# Mutating a minibinder against a streptococcal PTS EIIA protein

The target is a PTS EIIA type-2 domain-containing protein from Streptococcus.

Target sequence: MGDKFYEIYLNQNLLSRDDVYQFLAEKINKRTGLTKVNILSKFRLRESKGNIQIAEKVVFPHFIADKADNSFMILRLQKPIEEWSETISDISLIVAMTAKGDLTLAEKQTFAHFIRRLASKDFLEDLLTLNESNLRTILNEEE

Starting binder: MEEEKDFEPDLRIVKKDDELYPIFFEKDKSGNFYVLVIRVKGDKAYQYAKQYKTAEDVFKFDIDDFEFKEEN

The two are predicted to dock like this:
Amino acid sequence: MGDKFYEIYLNQNLLSRDDVYQFLAEKINKRTGLTKVNILSKFRLRESKGNIQIAEKVVFPHFIADKADNSFMILRLQKPIEEWSETISDISLIVAMTAKGDLTLAEKQTFAHFIRRLASKDFLEDLLTLNESNLRTILNEEE
Amino acid sequence: MEEEKDFEPDLRIVKKDDELYPIFFEKDKSGNFYVLVIRVKGDKAYQYAKQYKTAEDVFKFDIDDFEFKEEN
Repeated sequence: MGDKFYEIYLNQNLLSRDDVYQFLAEKINKRTGLTKVNILSKFRLRESKGNIQIAEKVVFPHFIADKADNSFMILRLQKPIEEWSETISDISLIVAMTAKGDLTLAEKQTFAHFIRRLASKDFLEDLLTLNESNLRTILNEEE
Repeated sequence: MEEEKDFEPDLRIVKKDDELYPIFFEKDKSGNFYVLVIRVKGDKAYQYAKQYKTAEDVFKFDIDDFEFKEEN
């Protein structure tokens, strides 16, 4: 998968879930045909359907939409968000995913391979600690 | 008030037994609804699909009720 599949944002000073969703919505809006309102609605809708926490310190907000692109956004916070929601606390890493509505099987398998990596504590520790250059190296190894 | 009347593709991530499963919710050209679950083992990906008659039924899918049948 090419380098356009990943976006990396380190040391971000975002203090709440709403700050994170606004940040993500701005970036996604700039590269897609989705409005910020629709993006915020999609993230909030996903969370209403179930817990987005996949590991200690890590949440995985995501959605599929017809006008979206395929993307993973790796967002590391400067300071943890202590209370993300009533049920989620102490978040330092946000891995956000968007996907277009007409994924091919090969594209779905690519997403599945990356999503499997998110179950690895070593991989998540790398996402929490490595500098951007090293992050790009480990992300490109899965191609 | 406002209900989703048209089916839209959806993705859910379910954690089970320390693994993460992407679950794709789709509609085919004939109007059938599918759940597609992809399980990754090493470098291989396995797909499992189940068909449903209505969109409401497809969104009631629970990974705990799903049994993988593998033949390699």

All structures and outcomes here come from computational prediction, and real binding may differ.

## Design 1: P9->H, R12->L, F24->K

This design is predicted to bind much more weakly than the starting binder, our reference until another replaces it. No reliable binding geometry emerges. Binder F24 lay against target L103 and K108, so lysine there may trade nonpolar contact for charge repulsion.

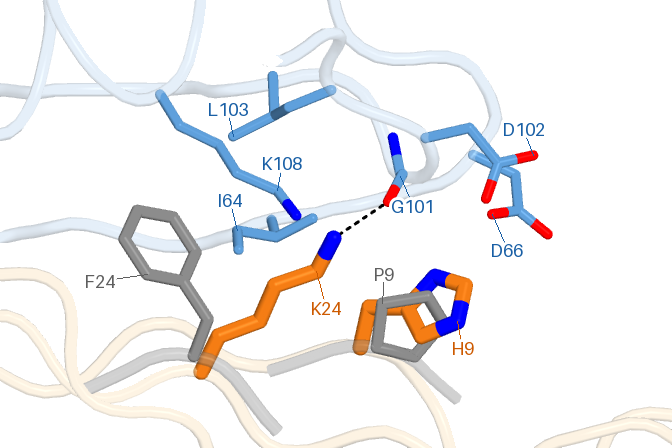
P9->H and F24->K near target G101, L103 and K108, with old side chains gray, new ones orange and target residues blue. In every panel, a dashed line is a polar contact in that particular model; the text counts only contacts that most of the models share.

## Design 2: P9->F, R12->Y, G42->W

These mutations are predicted to destabilize the complex greatly, leaving the binder's placement uncertain. Binder P9 rested on target G101, while R12 and G42 only grazed the target. Three large rings may crowd the edges of the interface or distort the binder's loops.

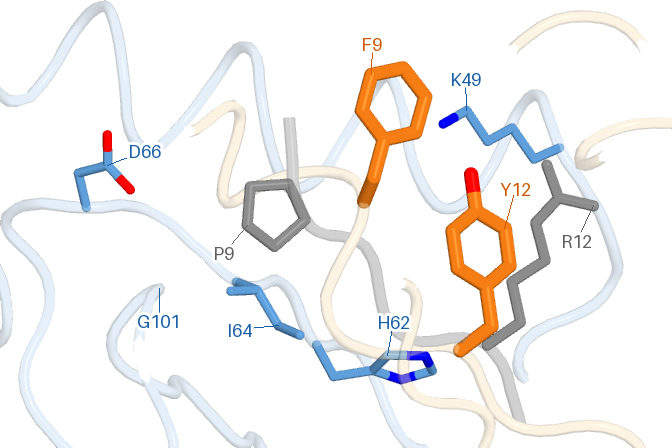
P9->F and R12->Y, overlaid on the reference pose, near target K49, H62 and G101.

## Design 3: I13->P, F24->L, D43->N

Predicted binding is far weaker, with no dependable pose. Binder I13, in the first strand, contacted target F60, H62 and I115. Proline lacks a backbone NH and suits most strand positions poorly, a plausible cause, though the ring of F24 is lost too.

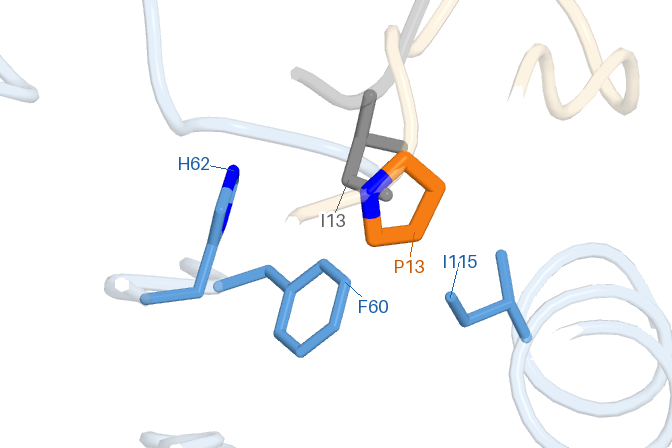
I13->P, overlaid on the reference pose, near target F60, H62 and I115.

## Design 4: I13->V, E19->Q, L36->V

Predicted binding is essentially unchanged, and the reference stays. Binder V13 keeps isoleucine's partners, suggesting that a smaller branched side chain suffices. V36 hardly reaches target K108. Binder A45 gains a backbone hydrogen bond to target Q109, while L11 loses its bond to target H62.

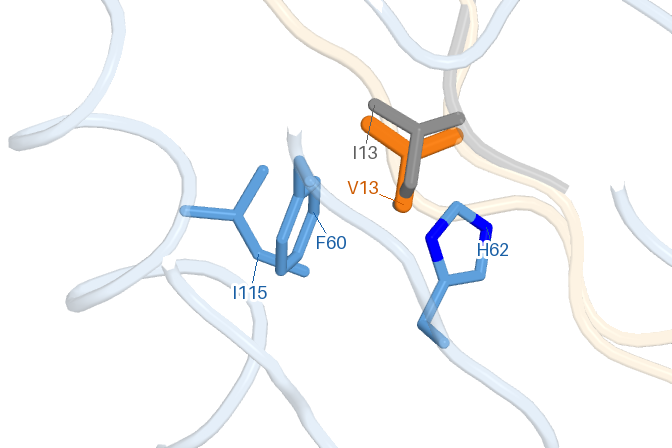
I13->V beside target F60, H62 and I115.

## Design 5: P9->K, D10->R, L11->Q

The complex is predicted to be strongly destabilized, and its arrangement is unclear. Binder D10 formed a salt bridge with target K49, which arginine would repel. Glutamine also puts a polar group where L11 nestled against target H62, I64 and M97.

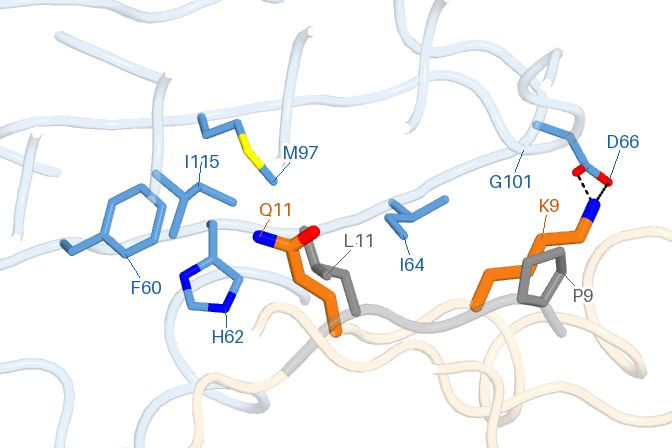
L11->Q and P9->K near target H62, I64, M97 and G101.

## Design 6: D10->S, K15->R, L20->I, E26->R

This binder is predicted to bind far more weakly and has no settled position. Binder D10 and E26 paired with target K49 and K108. Removing one acid and reversing the other's charge probably suits this basic surface badly.

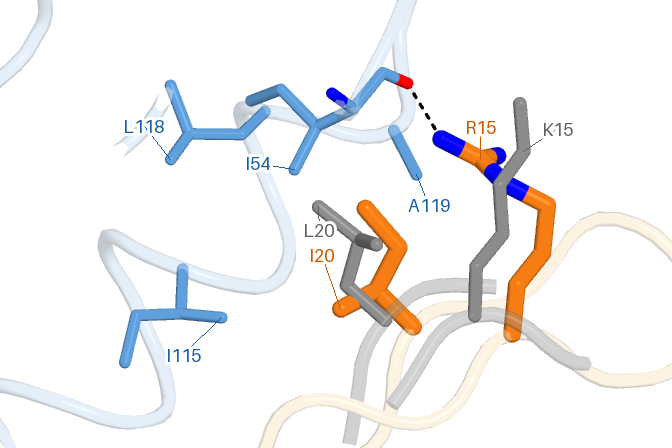
L20->I and K15->R near target I54, I115, L118 and A119.

## Design 7: E26->D, I38->K, V40->F

A large destabilization is predicted, without a trustworthy pose. Binder I38, in the third strand, covered target K108, Q109 and A112. Lysine brings positive charge to that contact, making it a likely culprit, although it is not tested alone.

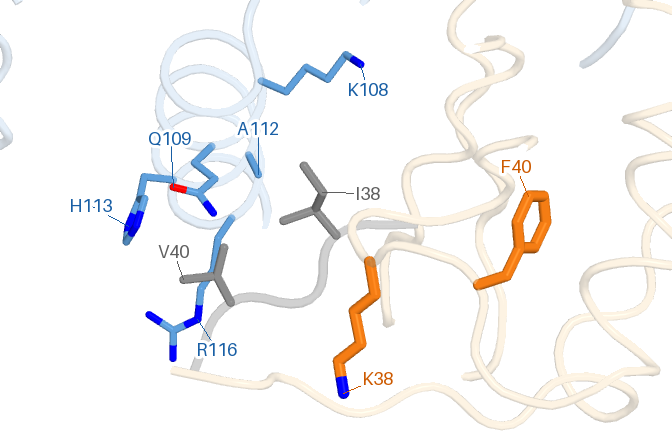
V40->F and I38->K, overlaid on the reference pose, near target K108, A112, H113 and R116.

## Design 8: E8->D, I13->L, L20->W

The design is predicted to bind more weakly. Binder D8 retains the salt bridge to target K42, but L13 loses target H62, and W20 loses target I115 and L118. Larger or differently branched side chains seem to fit this hydrophobic patch less well.

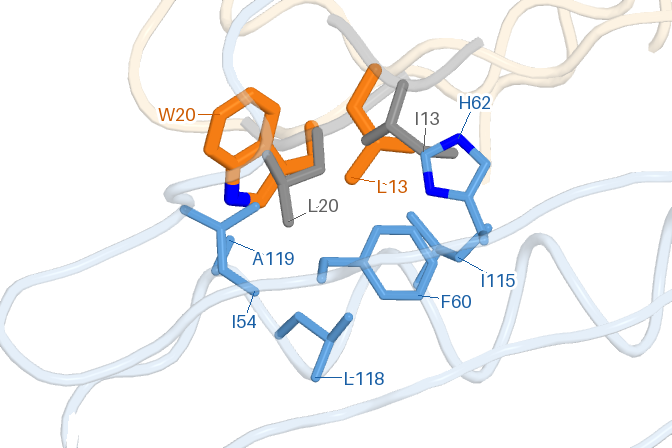
L20->W and I13->L beside target I54, F60, H62, I115 and L118.

## Design 9: L11->M, L36->D, I38->R

Together these are predicted to destabilize the complex severely, and no convincing pose remains. Binder L36 and I38 both leaned on target K108, whose long side chain offers nonpolar surface. Charged replacements probably cover it poorly.

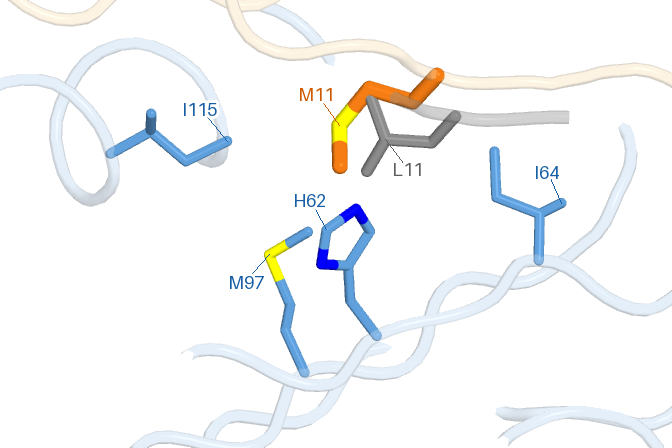
L11->M near target H62, I64, M97 and I115.

## Design 10: P9->Y, L11->N, L36->Y, V40->W

Weaker binding is predicted, and the docking is uncertain. Asparagine is short and polar for the site between target I64 and M97 that held binder L11. Any effect of the new aromatic rings cannot be separated from this.

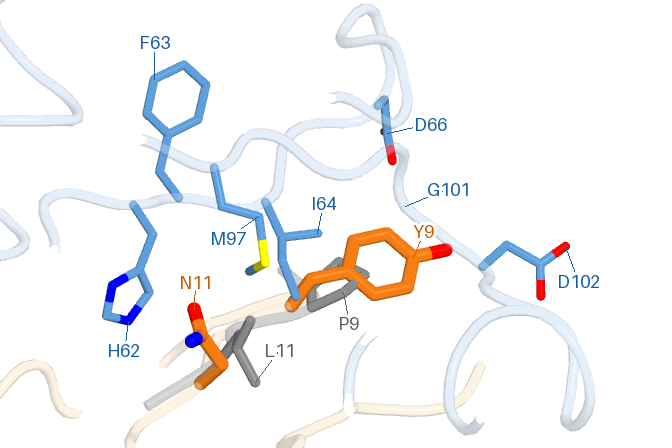
L11->N and P9->Y near target H62, I64, M97 and G101.

## Design 11: P22->H, F24->V, I38->Q, Q47->R

These mutations are predicted to destabilize the complex. The binder shifts: H22 keeps target I115 but loses A112, Q38 only brushes the surface, and V24 and R47 have no lasting contact. New backbone hydrogen bonds from binder I13 to target R46 and H62 apparently cannot offset the lost packing.

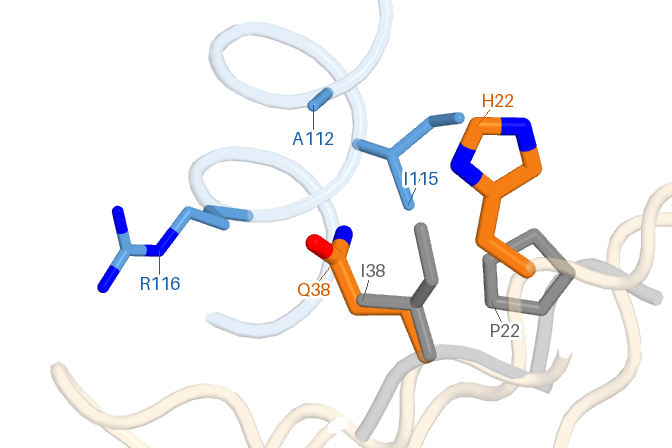
I38->Q and P22->H near target A112, I115 and R116, with the old binder overlaid on the new pose.

## Design 12: K15->R, D18->P, F24->Y, K44->S

Binding is predicted to be much weaker, with the pose unresolved. Tyrosine adds a hydroxyl where binder F24 met target L103, and proline restricts the loop at binder position 18. The old contacts do not clearly explain so large a loss.

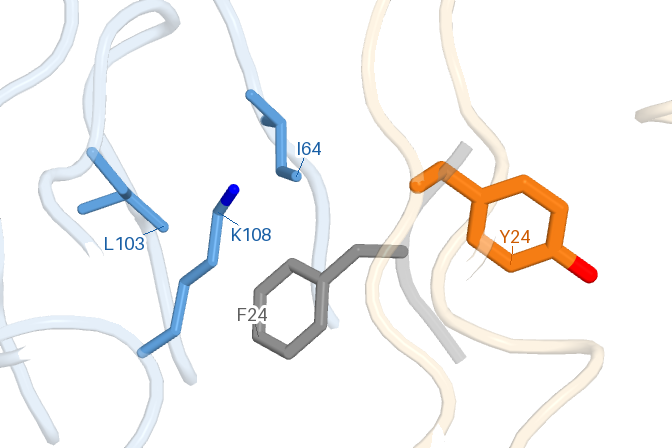
F24->Y, overlaid on the reference pose, near target I64, L103 and K108.

## Design 13: P22->V, V40->F, F59->L

This design is predicted to bind much more tightly and becomes the reference. Binder V22 keeps proline's partners, target A112 and I115, and probably suits the second strand better. F40 offers a broader surface to target A112, H113 and R116, while binder G42 takes over the backbone hydrogen bond to R116. Binder Q47 gains a hydrogen bond to target Q109; L59 makes no stable target contact.

No single mutation can be credited. However, V40->F also appeared in design 7, so it was probably not the problem there.

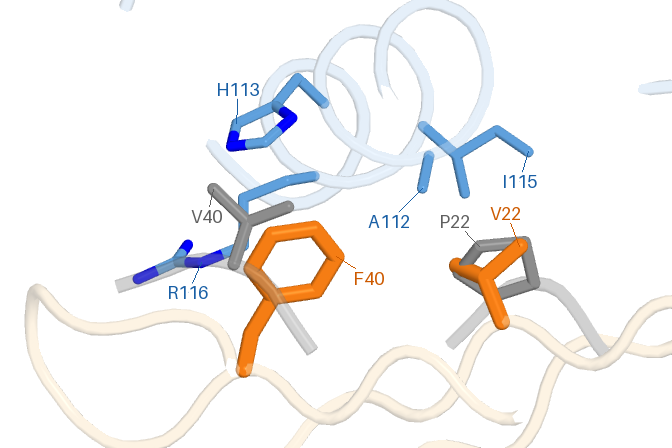
V40->F and P22->V beside target A112, H113, I115 and R116.

## Design 14: L11->M, F24->L, L36->F, Q47->R

Against the new reference, the complex is predicted to be far less stable. The binder moves, and L24, F36 and R47 lose their hold on the target's L103, K108 and Q109. Binder M11 touches target I64 instead of M97, and binder R12 comes near target K49, a potentially repulsive pairing.

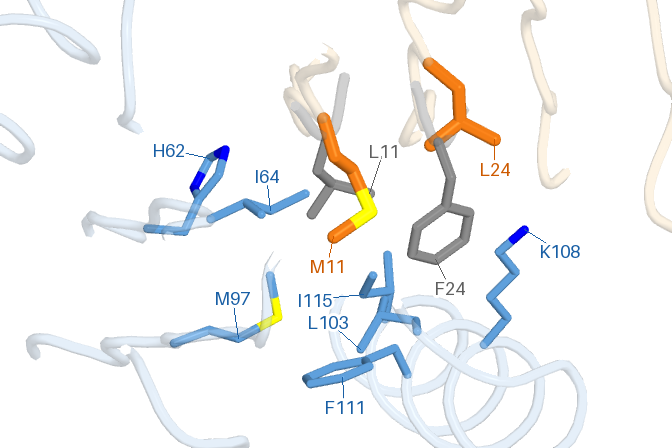
L11->M and F24->L near target I64, M97, L103 and K108.

## Design 15: F24->L, L36->F, F40->Y

The prediction is weaker binding. Binder Y40 hydrogen-bonds to the backbone of target A112 and H113 but no longer packs against H113. L24 loses target L103, while F36 adds target L105. Binder D10 also gains a salt bridge to target R46, so more polar contacts need not mean a better fit.

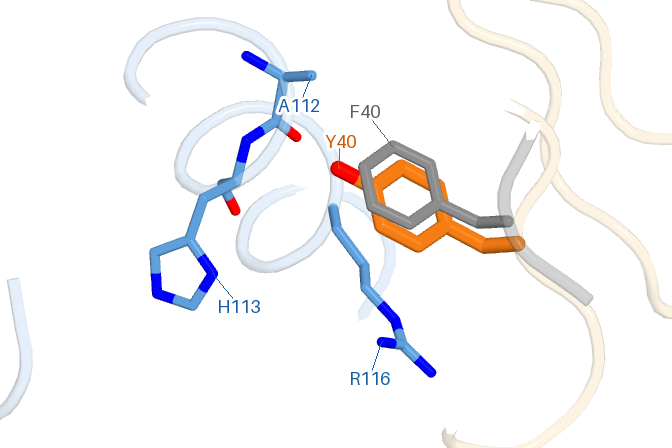
F40->Y beside target A112, H113 and R116.

## Design 16: M1->S, A45->E, Q47->L

These mutations are predicted to stabilize the complex and are carried into the reference. Binder A45, in the fourth strand, scarcely reached target H113; glutamate lies against it and hydrogen-bonds to both H113 and Q109. L47 exchanges a hydrogen bond to target Q109 for nonpolar contact with L105. Binder S1 has no persistent target contact, so the strand mutations are the likelier contributors.

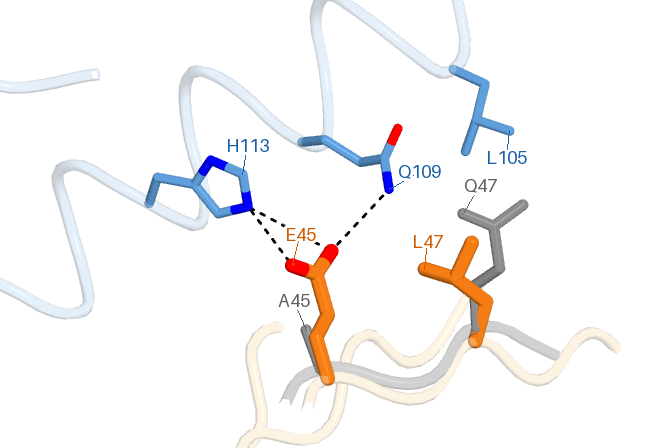
A45->E and Q47->L beside target L105, Q109 and H113.

## Design 17: E3->D, E4->D, R12->K, E26->D

Tighter binding is predicted, and all four mutations are kept. Binder D26 preserves the salt bridge to target K108, K12 just grazes the target, and D3 and D4 make no steady contact. Binder L11 gains a backbone hydrogen bond to target R46 and L36 reaches target L105, while F24 loses target L103. These small shifts do not clearly explain the gain.

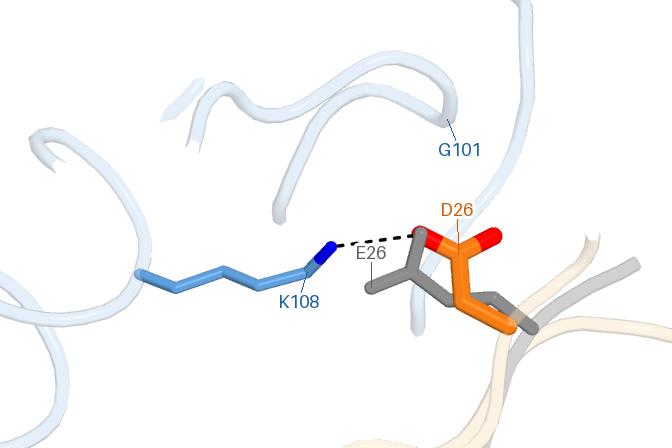
E26->D near target G101 and K108.

## The final binder

Design 17 is the best overall, combining the mutations of designs 13, 16 and 17. It is predicted to bind much more tightly than the start, with a confidently modelled interface.

Final binder: SEDDKDFEPDLKIVKKDDELYVIFFDKDKSGNFYVLVIRFKGDKEYLYAKQYKTAEDVLKFDIDDFEFKEEN

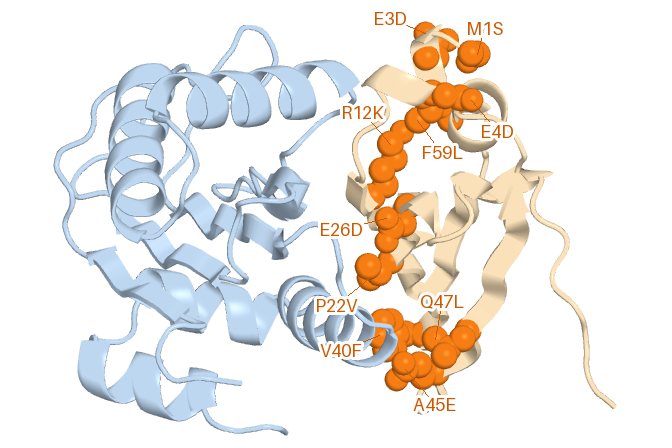
The final complex, with the target pale blue, the binder pale orange and side chains that differ from the start as orange spheres.

## What this target wants from a binder

The predictions favor a nonpolar sheet laid against the target helix running from L105 to A119. Binder L20, V22, F24, L36, I38 and F40 supply that surface, with valine at 22 and phenylalanine at 40 arriving together in the largest gain. On the first strand, leucine at 11 and isoleucine or valine at 13 suit the patch around target F60, M97 and I115.

Around this core, the predictions favor acids: binder E8, D10 and D26 pair with target K42, R46 and K108, and binder E45 hydrogen-bonds to target Q109 and H113.

They disfavor designs with polar or charged residues at binder positions 11 and 38, arginine at 10, 26 or 47, proline at 13, tryptophan at 20, or any tested replacement of P9 or F24. Because mutations always came in groups, each of these preferences is an inference.